User: The target is an RTX toxin-activating lysine-acyltransferase from Azospirillaceae: MPGRPQLTLAGALGEVVWLMMQSPGHRHLFLADLEWLVMPAMMLGQFRTFRSGDQIAGLALWAIVSEEVEKRLTAGVIRLAPAEWKSGDRLWLVELVAPFGGVDAMIEDLKTTVFHDKTFKIRLTGADGRSVVTDVAGAGTGD
The starting nanobody is: DVQLQASGGGSVQAGGSLRLSCVASQNVSDFDILGWYRQVPGSQRERVALIKDGKTYYAGSVEGRFTISRDNAKNSIYLQMNNLKPEDSAVYYCRADLFTVYWGQGTQVTVSS

Structure prediction before any mutation:
């Protein structure tokens, strides 16, 4: 009986794995890495997929962390324990997978929807390979 | 697979009103974000109105003139557009999110001075 979209964990994970295989930065992860990098966010509903036509083209994962976890993220530690993905009130856009481009468009979309009334942190890596933690305000934080 | 069918666009004189409708193939209460966006050729799609967590949000340029609403019984999302201005002319797209972002096909609104 259709009444709402049905999304199985396996089906959603299948699309995510396919997308990550297209990403040079993600394609060499072990299957076991999905347990700490992807599955906690998906189980919490703290993710969004983006499409080009019928094909997945982007993935965003976020965490809502404690001050302690935020200090580790700021210091460059990338691995969160499953419980740490929702451990406080500090919002972090932890992972963006966009092997076909469009990172800026994905961030702008999140600023106007999911994070409309929130400030979040993101680590962006420049063309020179250096990364910076940046505060980003949602579109409605000045409204 | 979710489908969104937008309608209700047309031509109207400045100061006029239009009501856009968007019918979803699934129950609209299942989505965590519902919205209306618009796009002028050569520009990015921009948010016009949003329903998130039972609250509504509007672009500053339309606040007080446009109202987003939904009707769960009809699986529909609406945009009531009052006091229309020429700068409101665009293709309007409805949007619904549940893990994935879904878009309607768009409906043209043309406001003449």
């Amino acid at each position: 009986m259709p009444g709402r979209p049905q999304l199985t964990l396996a089906g959603a994970l299948g699309e995510v794995v396919w997308l990550m295989m297209q990403s040079p930065g993600h394609r060499h992860l072990f299957l076991a890495d999905l347990e700490w990098l992807v599955m906690p966010a998906m189980m919490l509903g703290q993710f969004r997929t983006f499409r080009s036509g019928d094909q997945i083209a982007g993935l965003a994962l976020w965490a809502i962390v404690s001050e302690e976890v935020e200090k580790r993220l700021t210091a460059g530690v990338i691995r969160l324990a499953p419980a740490e993905w929702k451990s406080g009130d500090r919002l972090w856009l932890v992972e963006l997978v966009a092997p076909f481009g469009g990172v800026d468009a994905m961030i702008e979309d999140l600023k106007t929807t999911v994070f409309h009334d929130k400030t979040f942190k993101i680590r962006l890596t420049g063309a020179d390979g250096r990364s910076v933690v940046t505060d980003v305000a949602g579109a409605g934080t000045g409204d | 697979d979710v489908q969104l069918q937008a309608s209700g666009g047309g031509s109207v004189q400045a100061g006029g009103s239009l009501r856009l409708s968007c019918v979803a193939s699934q129950n609209v209460s299942d989505f965590d974000i519902l919205g209306w966006y618009r796009q002028v050729p050569g520009s990015q799609r921009e948010r016009v109105a949003l329903i998130k967590d039972g609250k509504t949000y509007y672009a500053g340029s339309v606040e007080g003139r446009f109202t987003i609403s939904r009707d769960n019984a009809k699986n529909s999302i609406y945009l009531q557009m009052n006091n229309l201005k020429p700068e409101d002319s665009a293709v309007y797209y409805c949007r619904a999110d549940l893990f994935t972002v879904y878009w309607g096909q768009g409906t043209q609104v043309t406001v003449s001075s």
How does it sit?

Reply: Numbering sequentially along each chain, the binder's CDR3 pairs backbone to backbone with target strand residue Thr49. Binder Asp32 and Asp97 form salt bridges with target Arg48, and binder Arg95 with Asp109. CDR1 reaches target Gly3 to Pro5 and, with CDR2, covers Thr113, Val114 and His116. All structures and outcomes here are computed predictions, not binding measurements.

User: If p.Ile33Thr and p.Arg95Lys go into this first reference, is the complex more or less stable?

Reply: Much less stable, as predicted, with no reliable pose. CDR1's Ile33 packs against target Thr113 and Val114, and threonine offers less hydrophobic surface. Lysine keeps the charge but may not reach target Asp109 as arginine does.

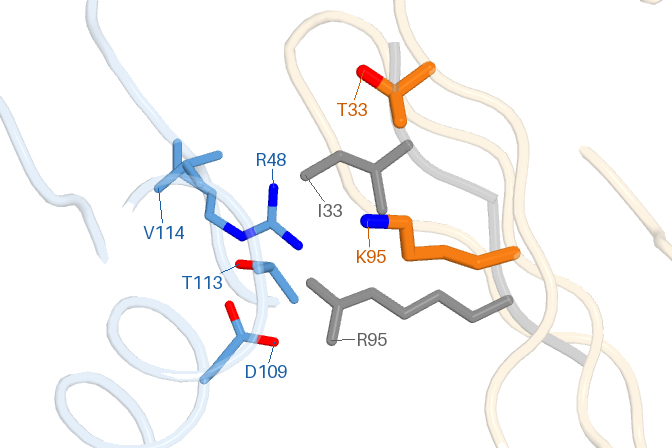
p.Ile33Thr and p.Arg95Lys near target Asp109, Thr113 and Val114, with old side chains gray, new ones orange and target residues blue. Only one of the repeated predictions is pictured each time, with dashes for its possible hydrogen bonds; the text goes by what most predictions agree on, which may be fewer bonds.

User: Are p.Lys52Tyr and p.Val101Ile likely to strengthen binding?

Reply: No, they probably weaken it; the model cannot place this mutant confidently. CDR2's Lys52 lies against target Thr113 and Val114, while CDR3's Val101 touches Arg48 and Phe50 and pairs with Thr49. Either bulkier replacement might crowd its site.

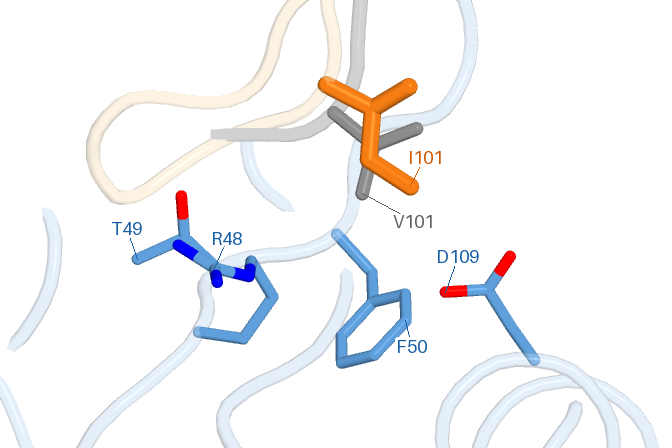
p.Val101Ile beside target Arg48, Thr49 and Phe50.

User: Should I prioritize p.Leu50Phe with p.Tyr57Phe?

Reply: No, predicted binding falls, and the pose is uncertain. These CDR2 residues rest on target Thr113 and His116, respectively. Position 50 grows and position 57 loses a hydroxyl, but the contacts don't reveal which matters.

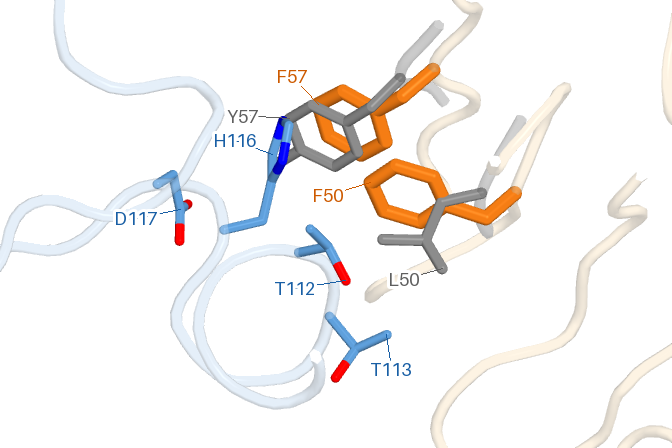
p.Leu50Phe and p.Tyr57Phe near target Thr113 and His116.

User: How stable is the complex with p.Ile33Phe and p.Thr100Trp?

Reply: Far less stable in the model, which finds no convincing arrangement. CDR3's Thr100 hydrogen-bonds to target Thr49 and touches Arg51; tryptophan removes its hydroxyl and adds bulk. The ring at 33 cannot be judged separately.

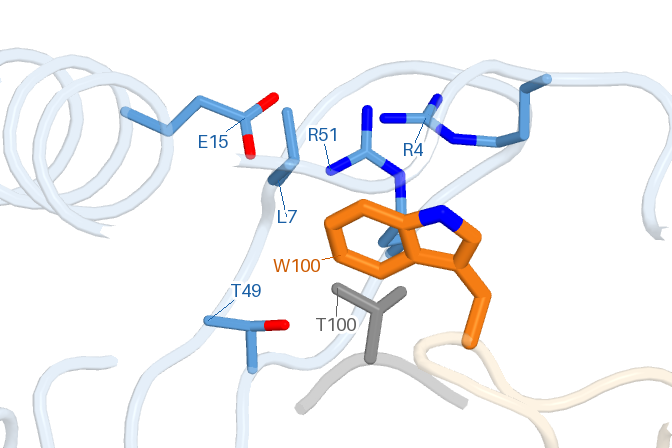
p.Thr100Trp near target Thr49 and Arg51.

User: Do p.Asp30Pro and p.Leu50Val strengthen binding?

Reply: No, they probably weaken it greatly, leaving no trustworthy pose. CDR1's Asp30 engages both the charge and backbone of target Arg4, which proline's side chain cannot do. Valine shortens the reach toward target Thr113.

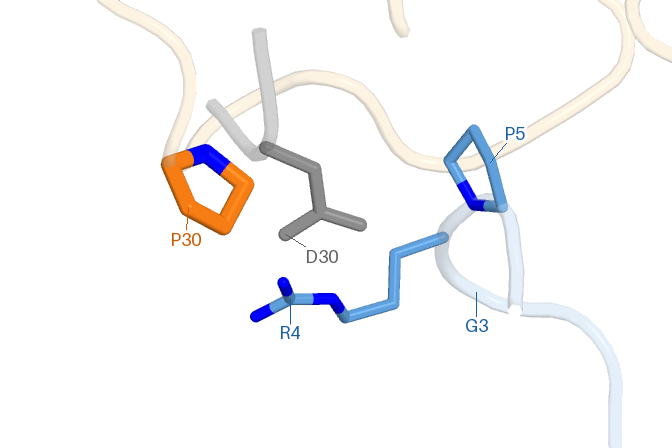
p.Asp30Pro, laid onto the reference pose, near target Gly3, Arg4 and Pro5.

User: Should I prioritize p.Ile33Trp with p.Phe99Tyr?

Reply: Yes, predicted binding rises sharply, and this becomes the reference. Trp33 keeps target Thr113 and Val114 and adds His116. In CDR3, Tyr99 retains target Phe47 and the Thr49 backbone bonds while reaching Leu7 and Thr8. Binder framework Tyr37 gains hydrogen bonds to Thr112, though binder residues 50, 52 and 101 each lose a contact. Broader ring packing plausibly helps, but neither substitution can take sole credit.

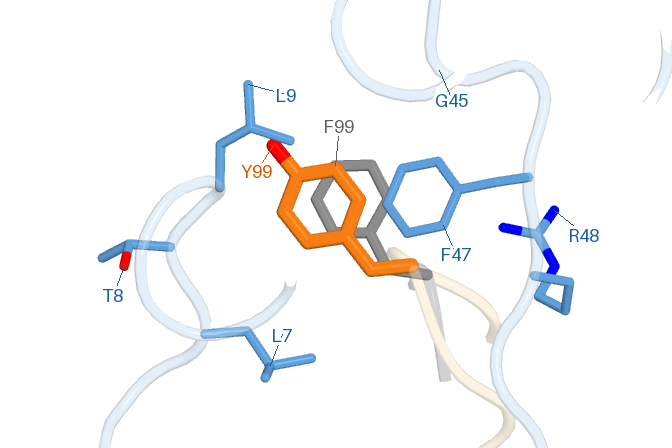
p.Phe99Tyr near target Leu7, Thr8 and Phe47.

User: Is the complex more or less stable with p.Leu50Asn and p.Tyr99His?

Reply: More stable, by prediction, so both carry forward into the reference. Position 50 trades packing on target His116 for a hydrogen bond to the Thr112 backbone, which suits an amide. His99 gives up target Leu7, Thr8 and one Thr49 bond but keeps Phe47 and the backbone pairing. The pose shifts: binder Asp1 gains a salt bridge to target Arg51, though near like-charged Asp54, and binder Leu98 bonds to Arg48. Binder Tyr37 loses some hold on Thr112, and binder Arg47 its bridge to Asp143. The gain may reflect this whole rearrangement.

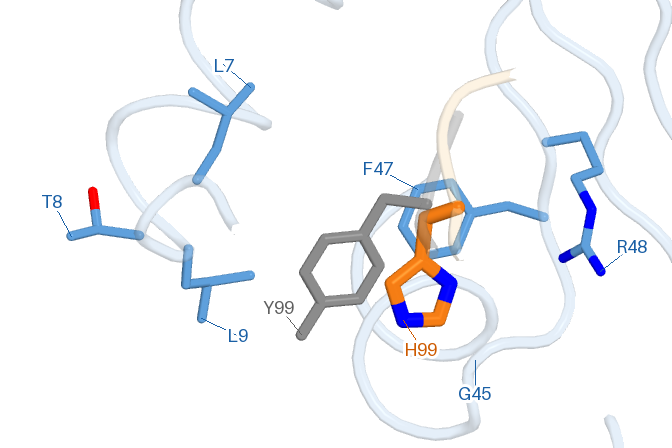
p.Tyr99His near target Leu7, Thr8 and Phe47.

User: Are p.Asp32Leu and p.His99Ile likely to strengthen binding?

Reply: No, expect much weaker binding, without a dependable pose. Leucine cannot replace CDR1's salt bridge to target Arg48, and isoleucine has no ring to lay against target Phe47.

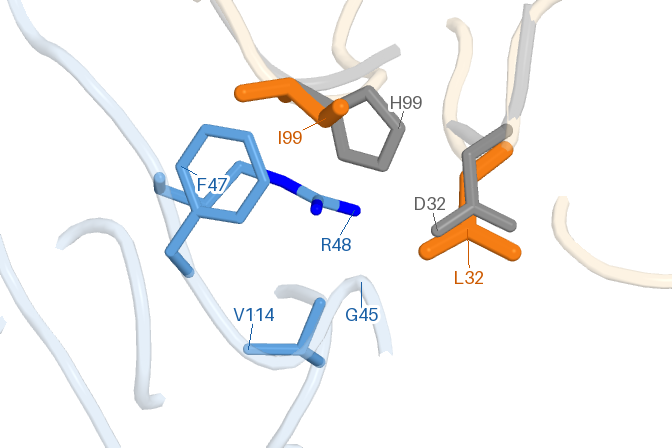
p.Asp32Leu and p.His99Ile, laid onto the reference pose, near target Phe47 and Arg48.

User: Is p.Asp32Tyr with p.Asn50Gln worth prioritizing?

Reply: No, computed binding falls steeply and placement is unresolved. Tyrosine removes a charge facing target Arg48. Glutamine keeps the amide, but its extra length may misalign the bond to target Thr112.

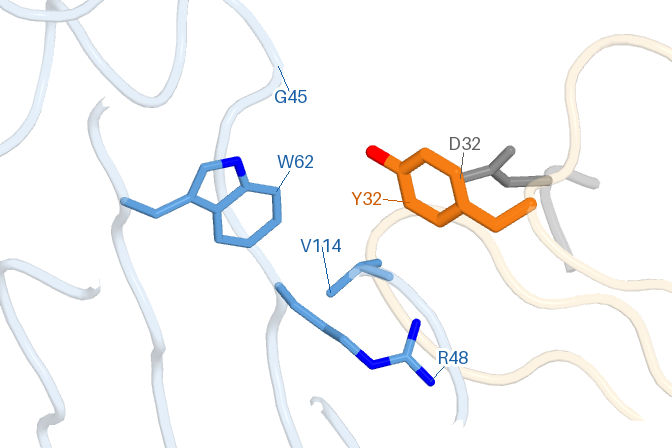
p.Asp32Tyr near target Arg48 and Val114.

User: What do p.Asp97Leu and p.Val101Ala do to stability?

Reply: The modelled complex is less stable. CDR3's Leu97 packs against target Arg48 and Thr113 but loses the salt bridge, and the bridges from binder Asp32 and Asp1 also disappear. Ala101 loses target Phe50 and only grazes Thr49. New hydrogen bonds from binder His99 and Thr100 to the strand apparently don't compensate.

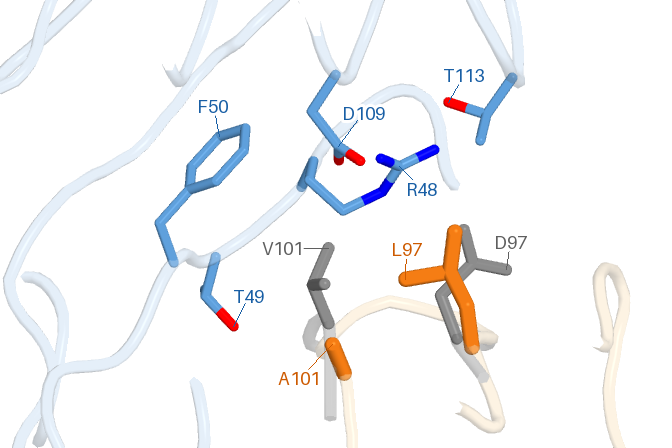
p.Asp97Leu and p.Val101Ala near target Arg48, Thr49, Phe50 and Thr113.

User: Might p.Asn50Tyr and p.Tyr57Arg strengthen binding?

Reply: No, they probably weaken it considerably, and no clear pose emerges. A large ring replaces the amide bonded to target Thr112, while a flexible cation replaces the ring against target His116.

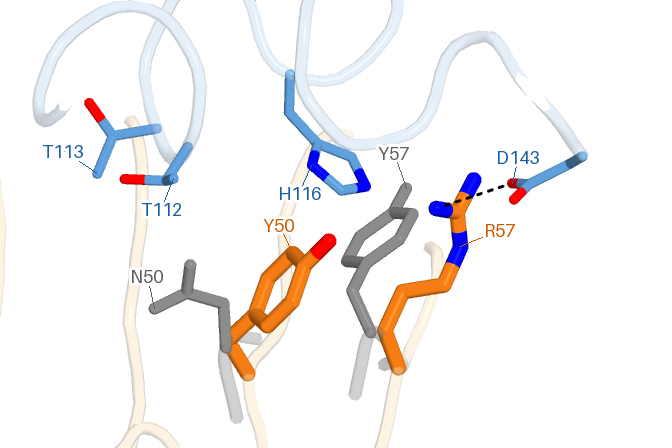
p.Asn50Tyr and p.Tyr57Arg near target Thr112 and His116.

User: Should I prioritize p.Asn50Ser with p.Asp97Gly?

Reply: No, predicted binding drops sharply, with the binder's position in doubt. Serine may be too short to reach target Thr112. Glycine forfeits both packing and charge at target Arg48, and may loosen CDR3.

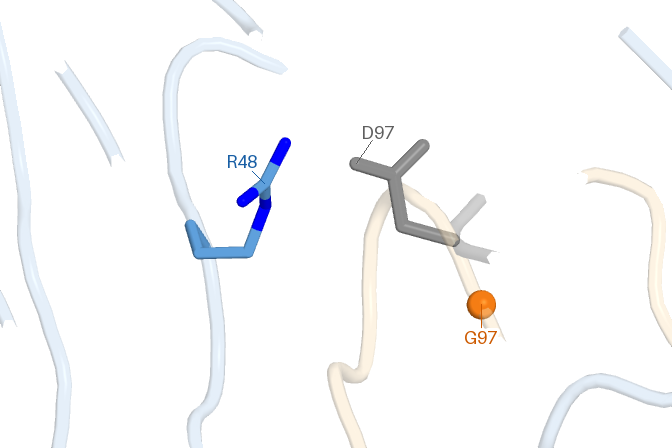
p.Asp97Gly beside target Arg48.

User: Is the complex more or less stable with p.Tyr57Thr and p.Arg95His?

Reply: Much less stable in the prediction, with no settled pose. Threonine offers target His116 less surface. CDR3's Arg95 sits near like-charged target Arg48 but bridges to Asp109, which shorter, mostly neutral histidine probably cannot do.

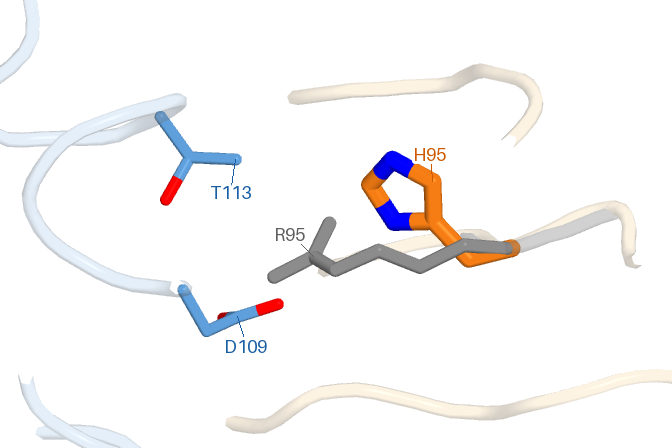
p.Arg95His, laid onto the reference pose, near target Asp109 and Thr113.

User: Are p.Trp33Pro and p.His99Asn likely to strengthen binding?

Reply: No, a large loss is expected, and the model offers no firm placement. Proline removes the broad ring covering target Thr113, Val114 and His116, and may bend CDR1. Asparagine leaves target Phe47 without its aromatic partner.

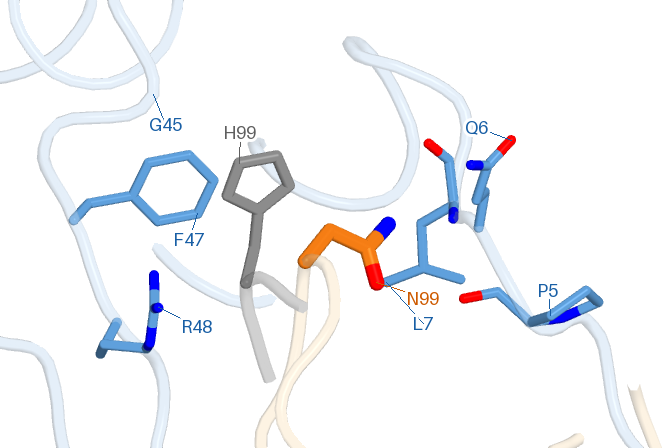
p.His99Asn, laid onto the reference pose, near target Phe47 and Arg48.

User: Should I prioritize p.Asp32Trp with p.His99Met?

Reply: No, modelled binding falls heavily, with no credible pose. Tryptophan cannot form the salt bridge to target Arg48, and flexible methionine may fit target Phe47 less well than a ring.

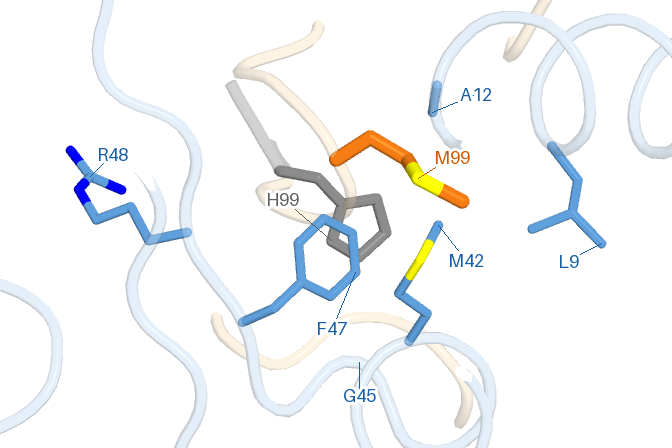
p.His99Met near target Phe47 and Arg48.

User: Which design comes out best?

Reply: The one carrying p.Ile33Trp, p.Leu50Asn and p.Phe99His, predicted to bind far better than the start, with a confidently modelled interface: DVQLQASGGGSVQAGGSLRLSCVASQNVSDFDWLGWYRQVPGSQRERVANIKDGKTYYAGSVEGRFTISRDNAKNSIYLQMNNLKPEDSAVYYCRADLHTVYWGQGTQVTVSS

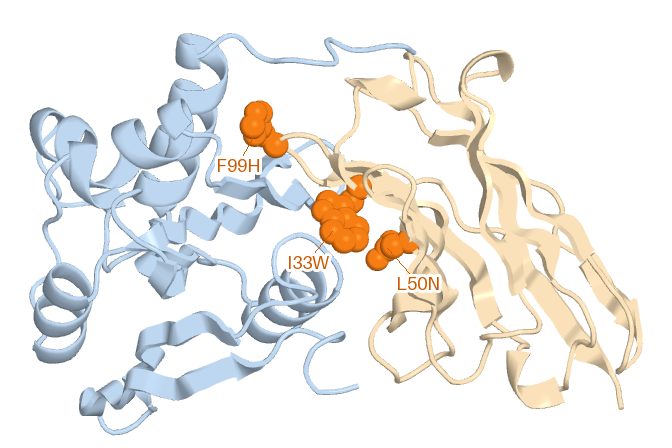
The final complex, target pale blue and binder pale orange, with side chains differing from the start as orange spheres.

User: What does this target want from a binder?

Reply: The predictions favor CDR3 pairing with target Thr49 through the backbones of binder residues 99 and 101, with a ring at 99 against Phe47, Thr100's hydroxyl toward Thr49, and Val101 against Phe50. They favor aspartates at binder 32 and 97 facing target Arg48, and arginine at 95 facing Asp109. Over target Thr112 to His116, they favor tryptophan at 33, tyrosines at 37 and 57, and asparagine at 50.

They disfavor removing those charges or rings, resizing Asn50 or Val101, and enlarging Thr100. Since every mutant combines two substitutions, each single-position preference remains an inference.